The starting design was a nanobody modelled against a lipocalin-like domain-containing protein from Mesorhizobium.

Target sequence: MPPGEDVPAKYVAFSGIWGGQLDGMYDGKLAVLTITRGGNVTATYAWGDVADNKPGVADGEGKIFGNTLKLRRLPNGADVSAVIQADGTLAVTYGLADRTYTGTFTKQ

Starting nanobody: QWQLVESGGGLVQAGGSLRLSCTASGFTFSKHVMGWYRQTAGNEREWVAFILNNDITMYADSVKGRFTISRDNAKNTVYLQMNSLKPEDTAVYYCATFKSEYYSDPDYWGQGTPVTVSS

This is the structural model for those sequences.
């Protein structure tokens, strides 16, 4: 879904479907569905196996702060954030329990 | 009543291909995540693939590059194209879907369709 009218270009950069691997092994996909002019986001995050966590999909809400998108804690307890990079990729951090996984996601 | 009916299983030699189908009824198919799982004797059901309502796909490592999940919303059907089959792919394959916005454990399952891959 495209962003709404009057959304700053810096927020529009987050729009779309992004995929990559956390720590080079755990698949993840982030779909940024809507973005408001205030930086409020609806999204879907899908994950494969992550250590002992079962694969799953969650719909969520988030907010953009500067160049960082932070999702509200997912139902599985995970904290997901994404930093837009100069090369157009996202640096994604996935935190579950006391572990952190990172990866570079590219637009699909 | 939410119903999922799998078909397309059978006996195939290693290296062969099968296409599984799962026809859904009783819910708005196009708005739901669909999944394939498989189960071997003595083990828990193992996740194979997801397809989201926006056609995002996810695969277990053991099937990447060999299996393709797809959907046809007009026919309320999800497919699993299985290529380069190996004996370790032998299992009962289940179609599954989710009721809630959190999709970690499926809420609804089909009856299963058996797949046997001979060496």
């Amino acid at each position: 879904m495209p962003p709404g009218e009057d959304v700053p270009a810096k927020y529009v950069a987050f729009s779309g479907i992004w995929g990559g691997q956390l720590d080079g092994m755990y698949d993840g996909k982030l779909a940024v569905l809507t973005i408001t002019r205030g930086g409020n986001v609806t999204a879907t995050y899908a994950w494969g196996d992550v250590a002992d966590n079962k694969p799953g999909v969650a719909d969520g809400e988030g907010k953009i702060f500067g160049n960082t998108l932070k999702l509200r804690r997912l139902p599985n307890g995970a904290d997901v954030s994404a930093v837009i990079q100069a090369d157009g990729t996202l640096a994604v951090t996935y935190g579950l329990a006391d572990r952190t996984y990172t990866g570079t996601f590219t637009k699909q | 009543q939410w119903q999922l009916v799998e078909s397309g299983g059978g006996l195939v030699q290693a290296g062969g291909s099968l296409r599984l189908s799962c026809t859904a009824s009783g819910f708005t198919f196009s708005k739901h995540v669909m999944g394939w799982y498989r189960q071997t004797a003595g083990n828990e059901r193992e996740w194979v693939a997801f397809i989201l309502n926006n056609d995002i796909t996810m695969y277990a490592d053991s099937v990447k590059g060999r299996f393709t999940i797809s959907r046809d919303n007009a026919k309320n059907t999800v497919y699993l194209q299985m290529n380069s089959l190996k004996p370790e792919d032998t299992a009962v394959y289940y179609c599954a879907t989710f009721k809630s916005e959190y999709y970690s454990d499926p809420d609804y399952w089909g009856q299963g369709t058996p797949v046997t891959v001979s060496s």

Residues are numbered sequentially along each chain, not by an antibody scheme. Every structure and outcome here reflects a computed prediction of the interface rather than a laboratory measurement.

The nanobody lay across several target strands and their adjoining loops. In its CDR2, Met58 rested against the target's Asp27, Lys29, Ala46 and Trp47, while Phe50 covered the target's Pro55 through Val57. Binder Val33, Leu52 and Tyr103 also gathered around that valine, and binder Tyr102 leaned on target Trp47, Pro75 and Asn76. Salt bridges joined binder Lys64 to target Asp27 and binder Asp105 to target Lys54.

## Trial 1: Glutamate 101 to arginine

Glu101, in the binder's CDR3, only grazed the target's Val57, Ala58 and Asp59. Its mutation to arginine boosted predicted affinity and was carried forward. Arg101 formed a salt bridge with target Asp59, so the gain probably came from replacing a like charge with a complementary one.

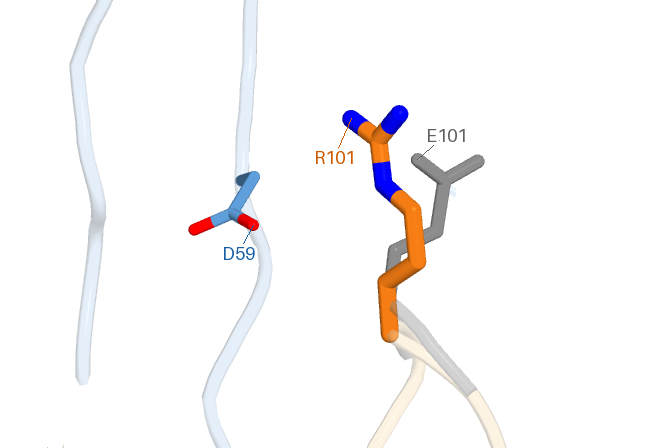
Glutamate 101 to arginine, with the old side chain in gray, the new one in orange and target Asp59 in blue. The close-ups each come from a single predicted structure, whose polar contacts are dashed; the text goes by what most predictions agree on, which may be fewer bonds.

## Trial 2: Phenylalanine 50 to tryptophan

The binder's Phe50 lay over target Pro55, Gly56 and Val57. The tryptophan variant was predicted to be a weaker binder than the best design so far and was set aside. Trp50 reached the same residues, suggesting that the larger ring added bulk where phenylalanine already fitted.

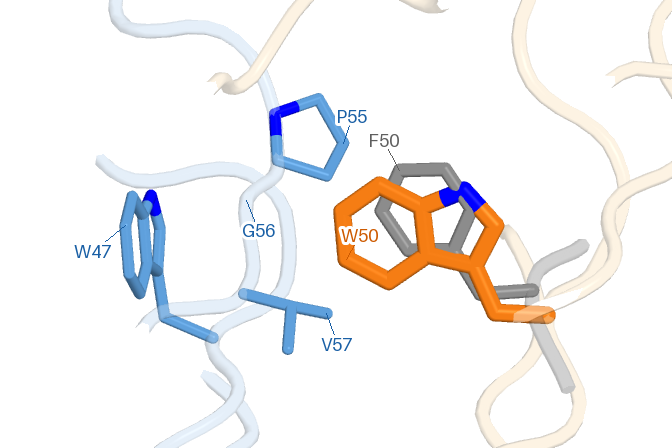
Phenylalanine 50 to tryptophan, beside target Trp47, Pro55, Gly56 and Val57.

## Trial 3: Tyrosine 103 to aspartate

Binder Tyr103 rested against target Val57 and shared a backbone hydrogen bond with it. For aspartate, computed binding was sharply down, and tyrosine stayed. The variant could not be placed reliably on the target. A negative charge may be unwelcome beside this nonpolar residue.

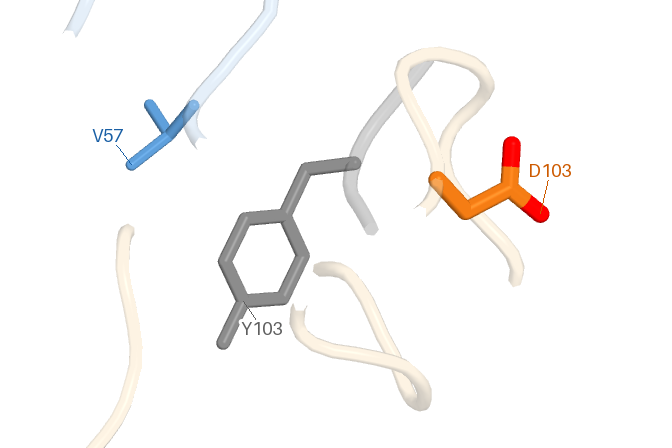
Tyrosine 103 to aspartate, beside target Val57.

## Trial 4: Phenylalanine 98 to serine

Phe98, in CDR3, had no lasting contact with the target. With serine in place, the binder was predicted to outperform the best design so far, and the mutation was kept.

Ser98 made no lasting contact either, but the interface shifted. Binder Val33 regained a contact with target Val57 that had lapsed, binder Phe50 reached target Ala46, and binder Tyr103 retained only its backbone bond to Val57. Removing the ring may have let the loops settle differently.

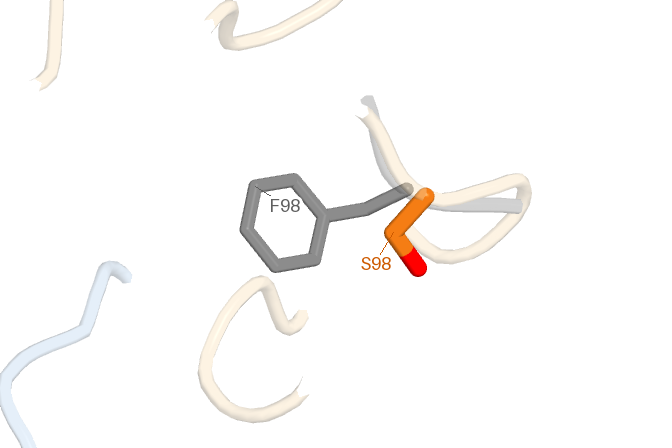
Phenylalanine 98 to serine, with no target residue near enough to draw.

## Trial 5: Serine 104 to tryptophan

Binder Ser104 lightly brushed target Lys54, Pro55 and Gly56. The mutation to tryptophan compromised modelled affinity and was dropped. Trp104 nevertheless lay against target Gly56 and Val57 and made a backbone hydrogen bond with the latter. These added contacts did not explain the loss, though accommodating the ring may have strained CDR3.

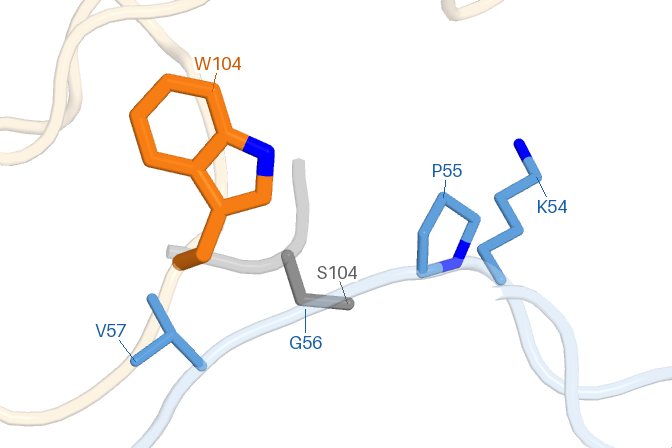
Serine 104 to tryptophan, alongside target Lys54 through Val57.

## Trial 6: Tyrosine 103 to leucine

Binder Tyr103 now held target Val57 through the backbone alone. The leucine variant was a weaker predicted binder than the best design so far and was not retained. The hydrogen bond survived, leaving no obvious cause among the contacts. Leucine's shape may have suited the loop less well.

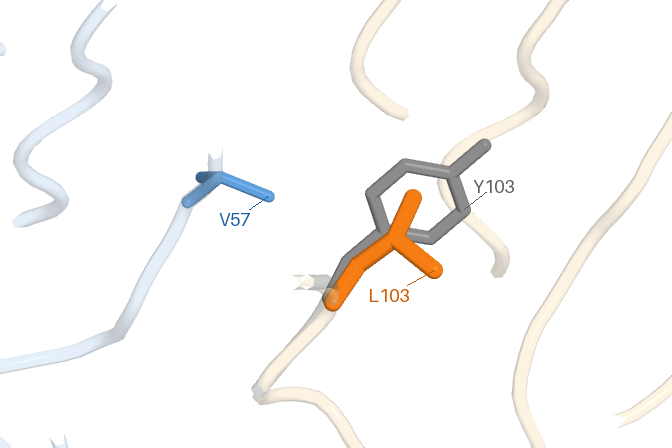
Tyrosine 103 to leucine, beside target Val57.

## Trial 7: Aspartate 105 to tryptophan

Binder Asp105 formed a salt bridge with target Lys54. For tryptophan, predicted binding was flat, so aspartate remained. Trp105 gave up the bridge and found no stable partner, which suggested that this charge pair contributed little, as is common for salt bridges exposed to water.

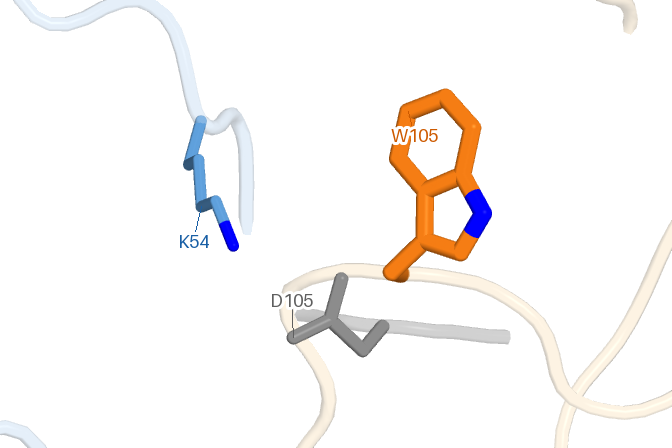
Aspartate 105 to tryptophan, near target Lys54.

## Trial 8: Methionine 58 to serine

Binder Met58 nestled among target Asp27, Lys29, Ala46 and Trp47. With serine there, the design was predicted to fall far short of the best design so far and was discarded. No dependable binding arrangement emerged. Serine was probably too short and polar to replace methionine against the target's alanine and tryptophan.

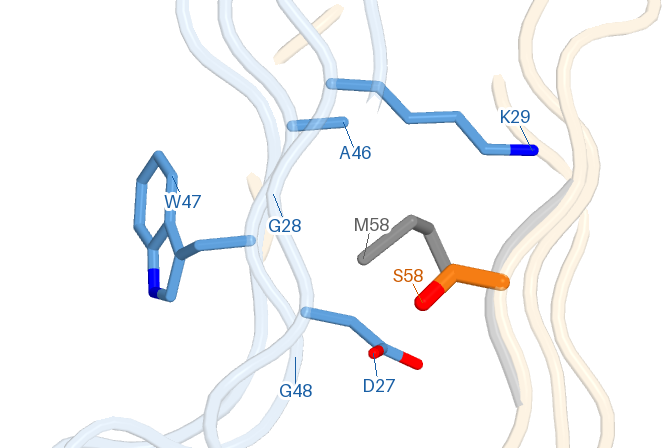
Methionine 58 to serine, laid onto the earlier design's pose among target Asp27, Lys29, Ala46 and Trp47.

## Trial 9: Methionine 58 to glutamine

The same methionine, spanning target Asp27, Lys29, Ala46 and Trp47, was exchanged for a side chain of similar length. The glutamine mutation severely compromised predicted affinity and was rejected.

Gln58 still met target Asp27 and Trp47 and hydrogen-bonded to the backbone of Ala46, while binder Tyr103 settled back against target Val57. However, the close fit against target Lys29 and Ala46 was gone. The site appeared to need nonpolar character as well as reach.

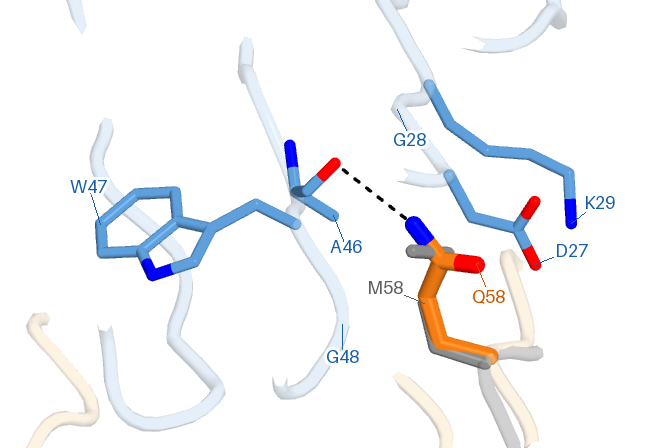
Methionine 58 to glutamine, among target Asp27, Lys29, Ala46 and Trp47.

## Trial 10: Tyrosine 103 to phenylalanine

This mutation removed the hydroxyl from binder Tyr103, the backbone partner of target Val57. The variant was modelled as about equally effective, and the best design so far stood. Phe103 preserved the backbone bond, so the hydroxyl seemed dispensable.

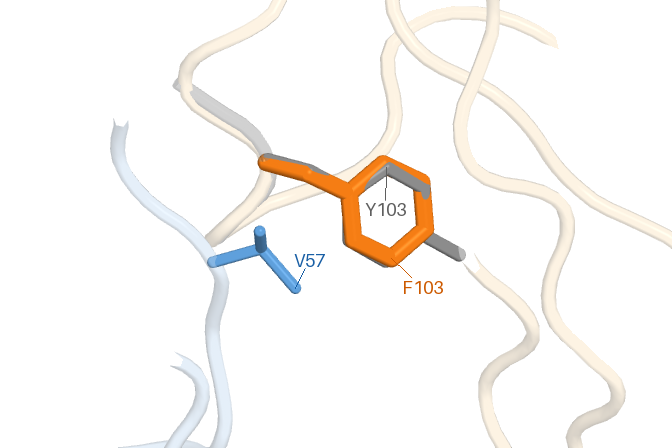
Tyrosine 103 to phenylalanine, beside target Val57.

## Trial 11: Tyrosine 103 to aspartate, alongside Ser98

Aspartate again replaced binder Tyr103, this time in the design carrying Ser98, where tyrosine's only steady contact was the backbone bond to target Val57. Predicted binding was steeply down, and the mutation was dropped. Asp103 kept no consistent contact with the target. A large loss in both backgrounds pointed to a problem with aspartate itself.

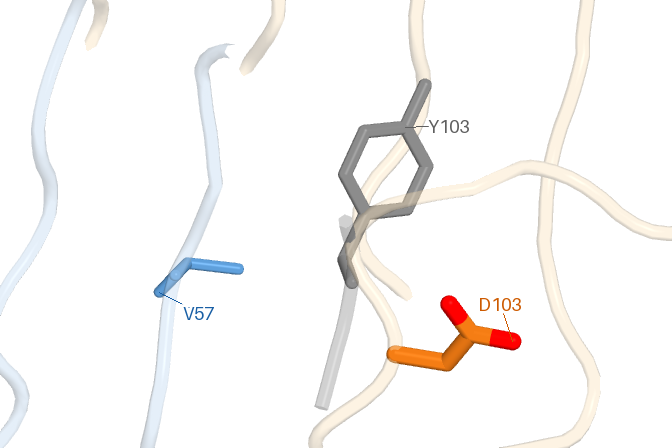
Tyrosine 103 to aspartate, shown with target Val57.

## Trial 12: Valine 33 to methionine

Val33, in the binder's CDR1, sat against target Val57. With methionine in place, the binder underperformed the best design so far in the prediction, so valine stayed. Met33 touched the same residue and nothing new. A compact side chain probably filled this space at less cost than a long, flexible one.

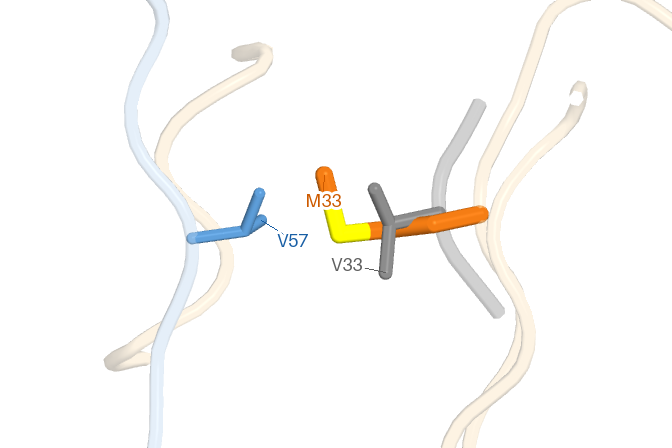
Valine 33 to methionine, next to target Val57.

## Trial 13: Aspartate 105 to arginine

This trial reversed the charge of binder Asp105, the salt-bridge partner of target Lys54. The mutation spared predicted affinity but was not adopted. Arg105 had no persistent target contact, and Lys54 paired with binder Glu44 instead. That may have compensated, although the tryptophan variant had already suggested that the original bridge was optional.

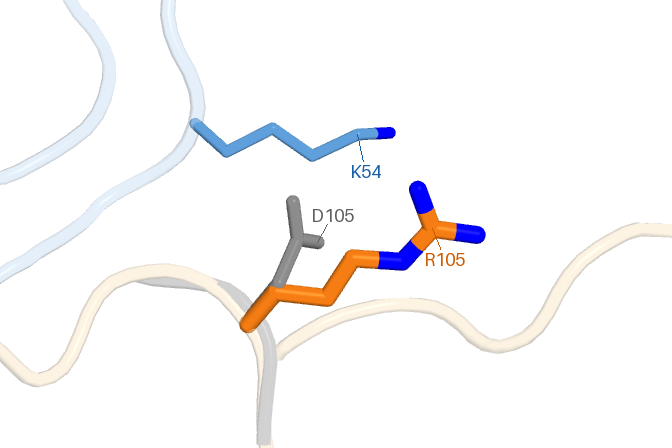
Aspartate 105 to arginine, near target Lys54.

## Trial 14: Methionine 58 to aspartate

Binder Met58 lay against target Asp27, Lys29, Ala46 and Trp47. The aspartate variant was computed to be a far weaker binder than the best design so far and was discarded. Its position on the target was uncertain. It probably lost methionine's nonpolar contact while bringing a negative charge close to target Asp27.

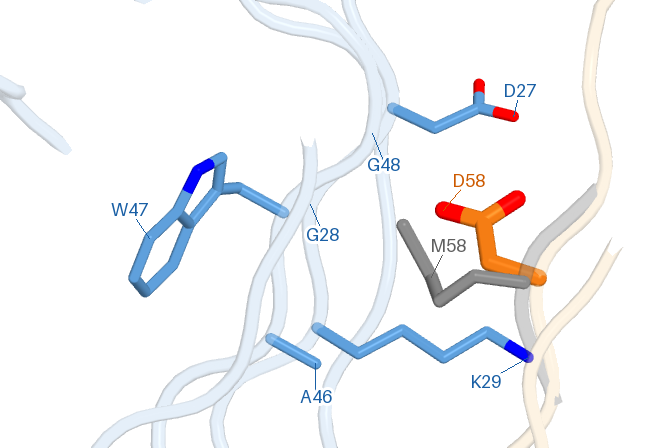
Methionine 58 to aspartate, laid onto the earlier design's pose among target Asp27, Lys29, Ala46 and Trp47.

## Trial 15: Isoleucine 56 to tryptophan

Ile56, in the binder's CDR2, touched target Ile17 and Lys29. For tryptophan, expected binding was down by a wide margin, and isoleucine was retained. Trp56 still met target Ile17 but traded Lys29 for Leu30 and Ala31. The bulky ring may have disturbed the way CDR2 lay along that strand.

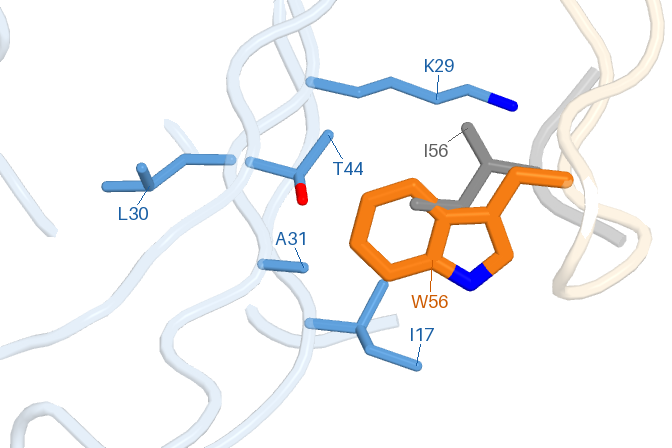
Isoleucine 56 to tryptophan, with target Ile17, Lys29, Leu30, Ala31 and Thr44.

## Trial 16: Tyrosine 103 to asparagine

Binder Tyr103 was bonded through its backbone to target Val57. With asparagine in place, the binder was predicted to roughly match the best design so far, which stayed unchanged. Asn103 lost the bond and merely skimmed target Pro55, so neither the ring nor the bond appeared essential. Because asparagine resembles aspartate in size, the contrast between them implicated the negative charge.

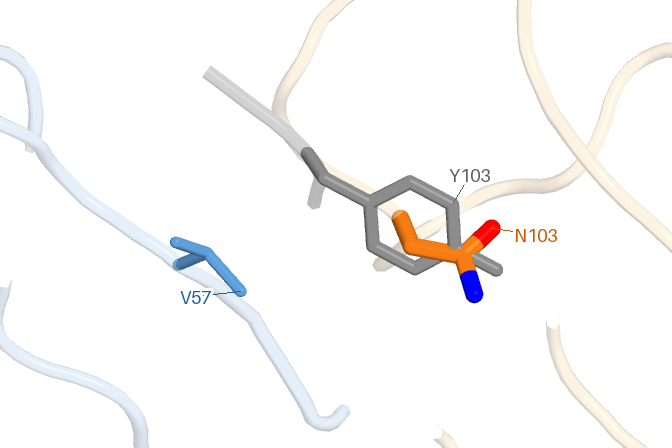
Tyrosine 103 to asparagine, beside target Val57.

## Trial 17: Asparagine 54 to isoleucine

Asn54, in CDR2, made only glancing contact with target Ala31 and Leu33. The mutation to isoleucine raised predicted affinity and was kept.

Ile54 itself had no regular target partner. Its neighbour Asp55, however, came to rest against target Ile17 and made a backbone hydrogen bond to target Lys29. Binder Leu52 and Ile56 lost their respective contacts with target Val57 and Ile17. The benefit was probably indirect, arising from a rearranged CDR2.

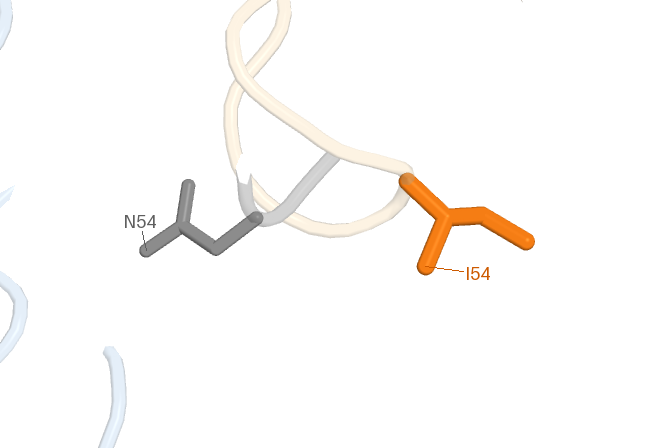
Asparagine 54 to isoleucine, with the old binder laid onto the new pose and no target residue near enough to draw.

## The resulting design and what the target favors

The best design overall combined glutamate 101 to arginine, phenylalanine 98 to serine and asparagine 54 to isoleucine. It was predicted to bind far better than the start, and its interface was modelled with confidence.

Final nanobody: QWQLVESGGGLVQAGGSLRLSCTASGFTFSKHVMGWYRQTAGNEREWVAFILNIDITMYADSVKGRFTISRDNAKNTVYLQMNSLKPEDTAVYYCATSKSRYYSDPDYWGQGTPVTVSS

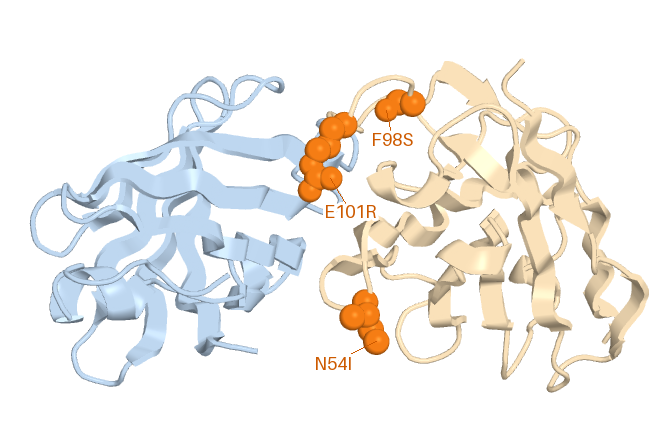
The whole final complex, with the target in pale blue, the binder in pale orange and the side chains that differ from the start as orange spheres.

The predictions favor a closely fitted, nonpolar core. Binder position 58 wants a long hydrophobic side chain such as methionine against target Lys29, Ala46 and Trp47, since every polar replacement tried fared far worse. Around target Val57, they prefer compact valine at binder position 33 and phenylalanine at 50. They also favor a positive charge at 101, facing target Asp59. Binder Trp47, Lys64 and Tyr102 contributed contacts too, but were never varied.

Residues without direct contacts deserve attention, because binder Ser98 and Ile54 seemed to help by repositioning other residues. Binder position 105 tolerated very different side chains, while 103 accepted tyrosine, phenylalanine or asparagine but disfavored leucine and especially aspartate. The predictions argue against adding bulk simply to gain contact: tryptophan lowered modelled binding at binder positions 50 and 104, and did so severely at 56.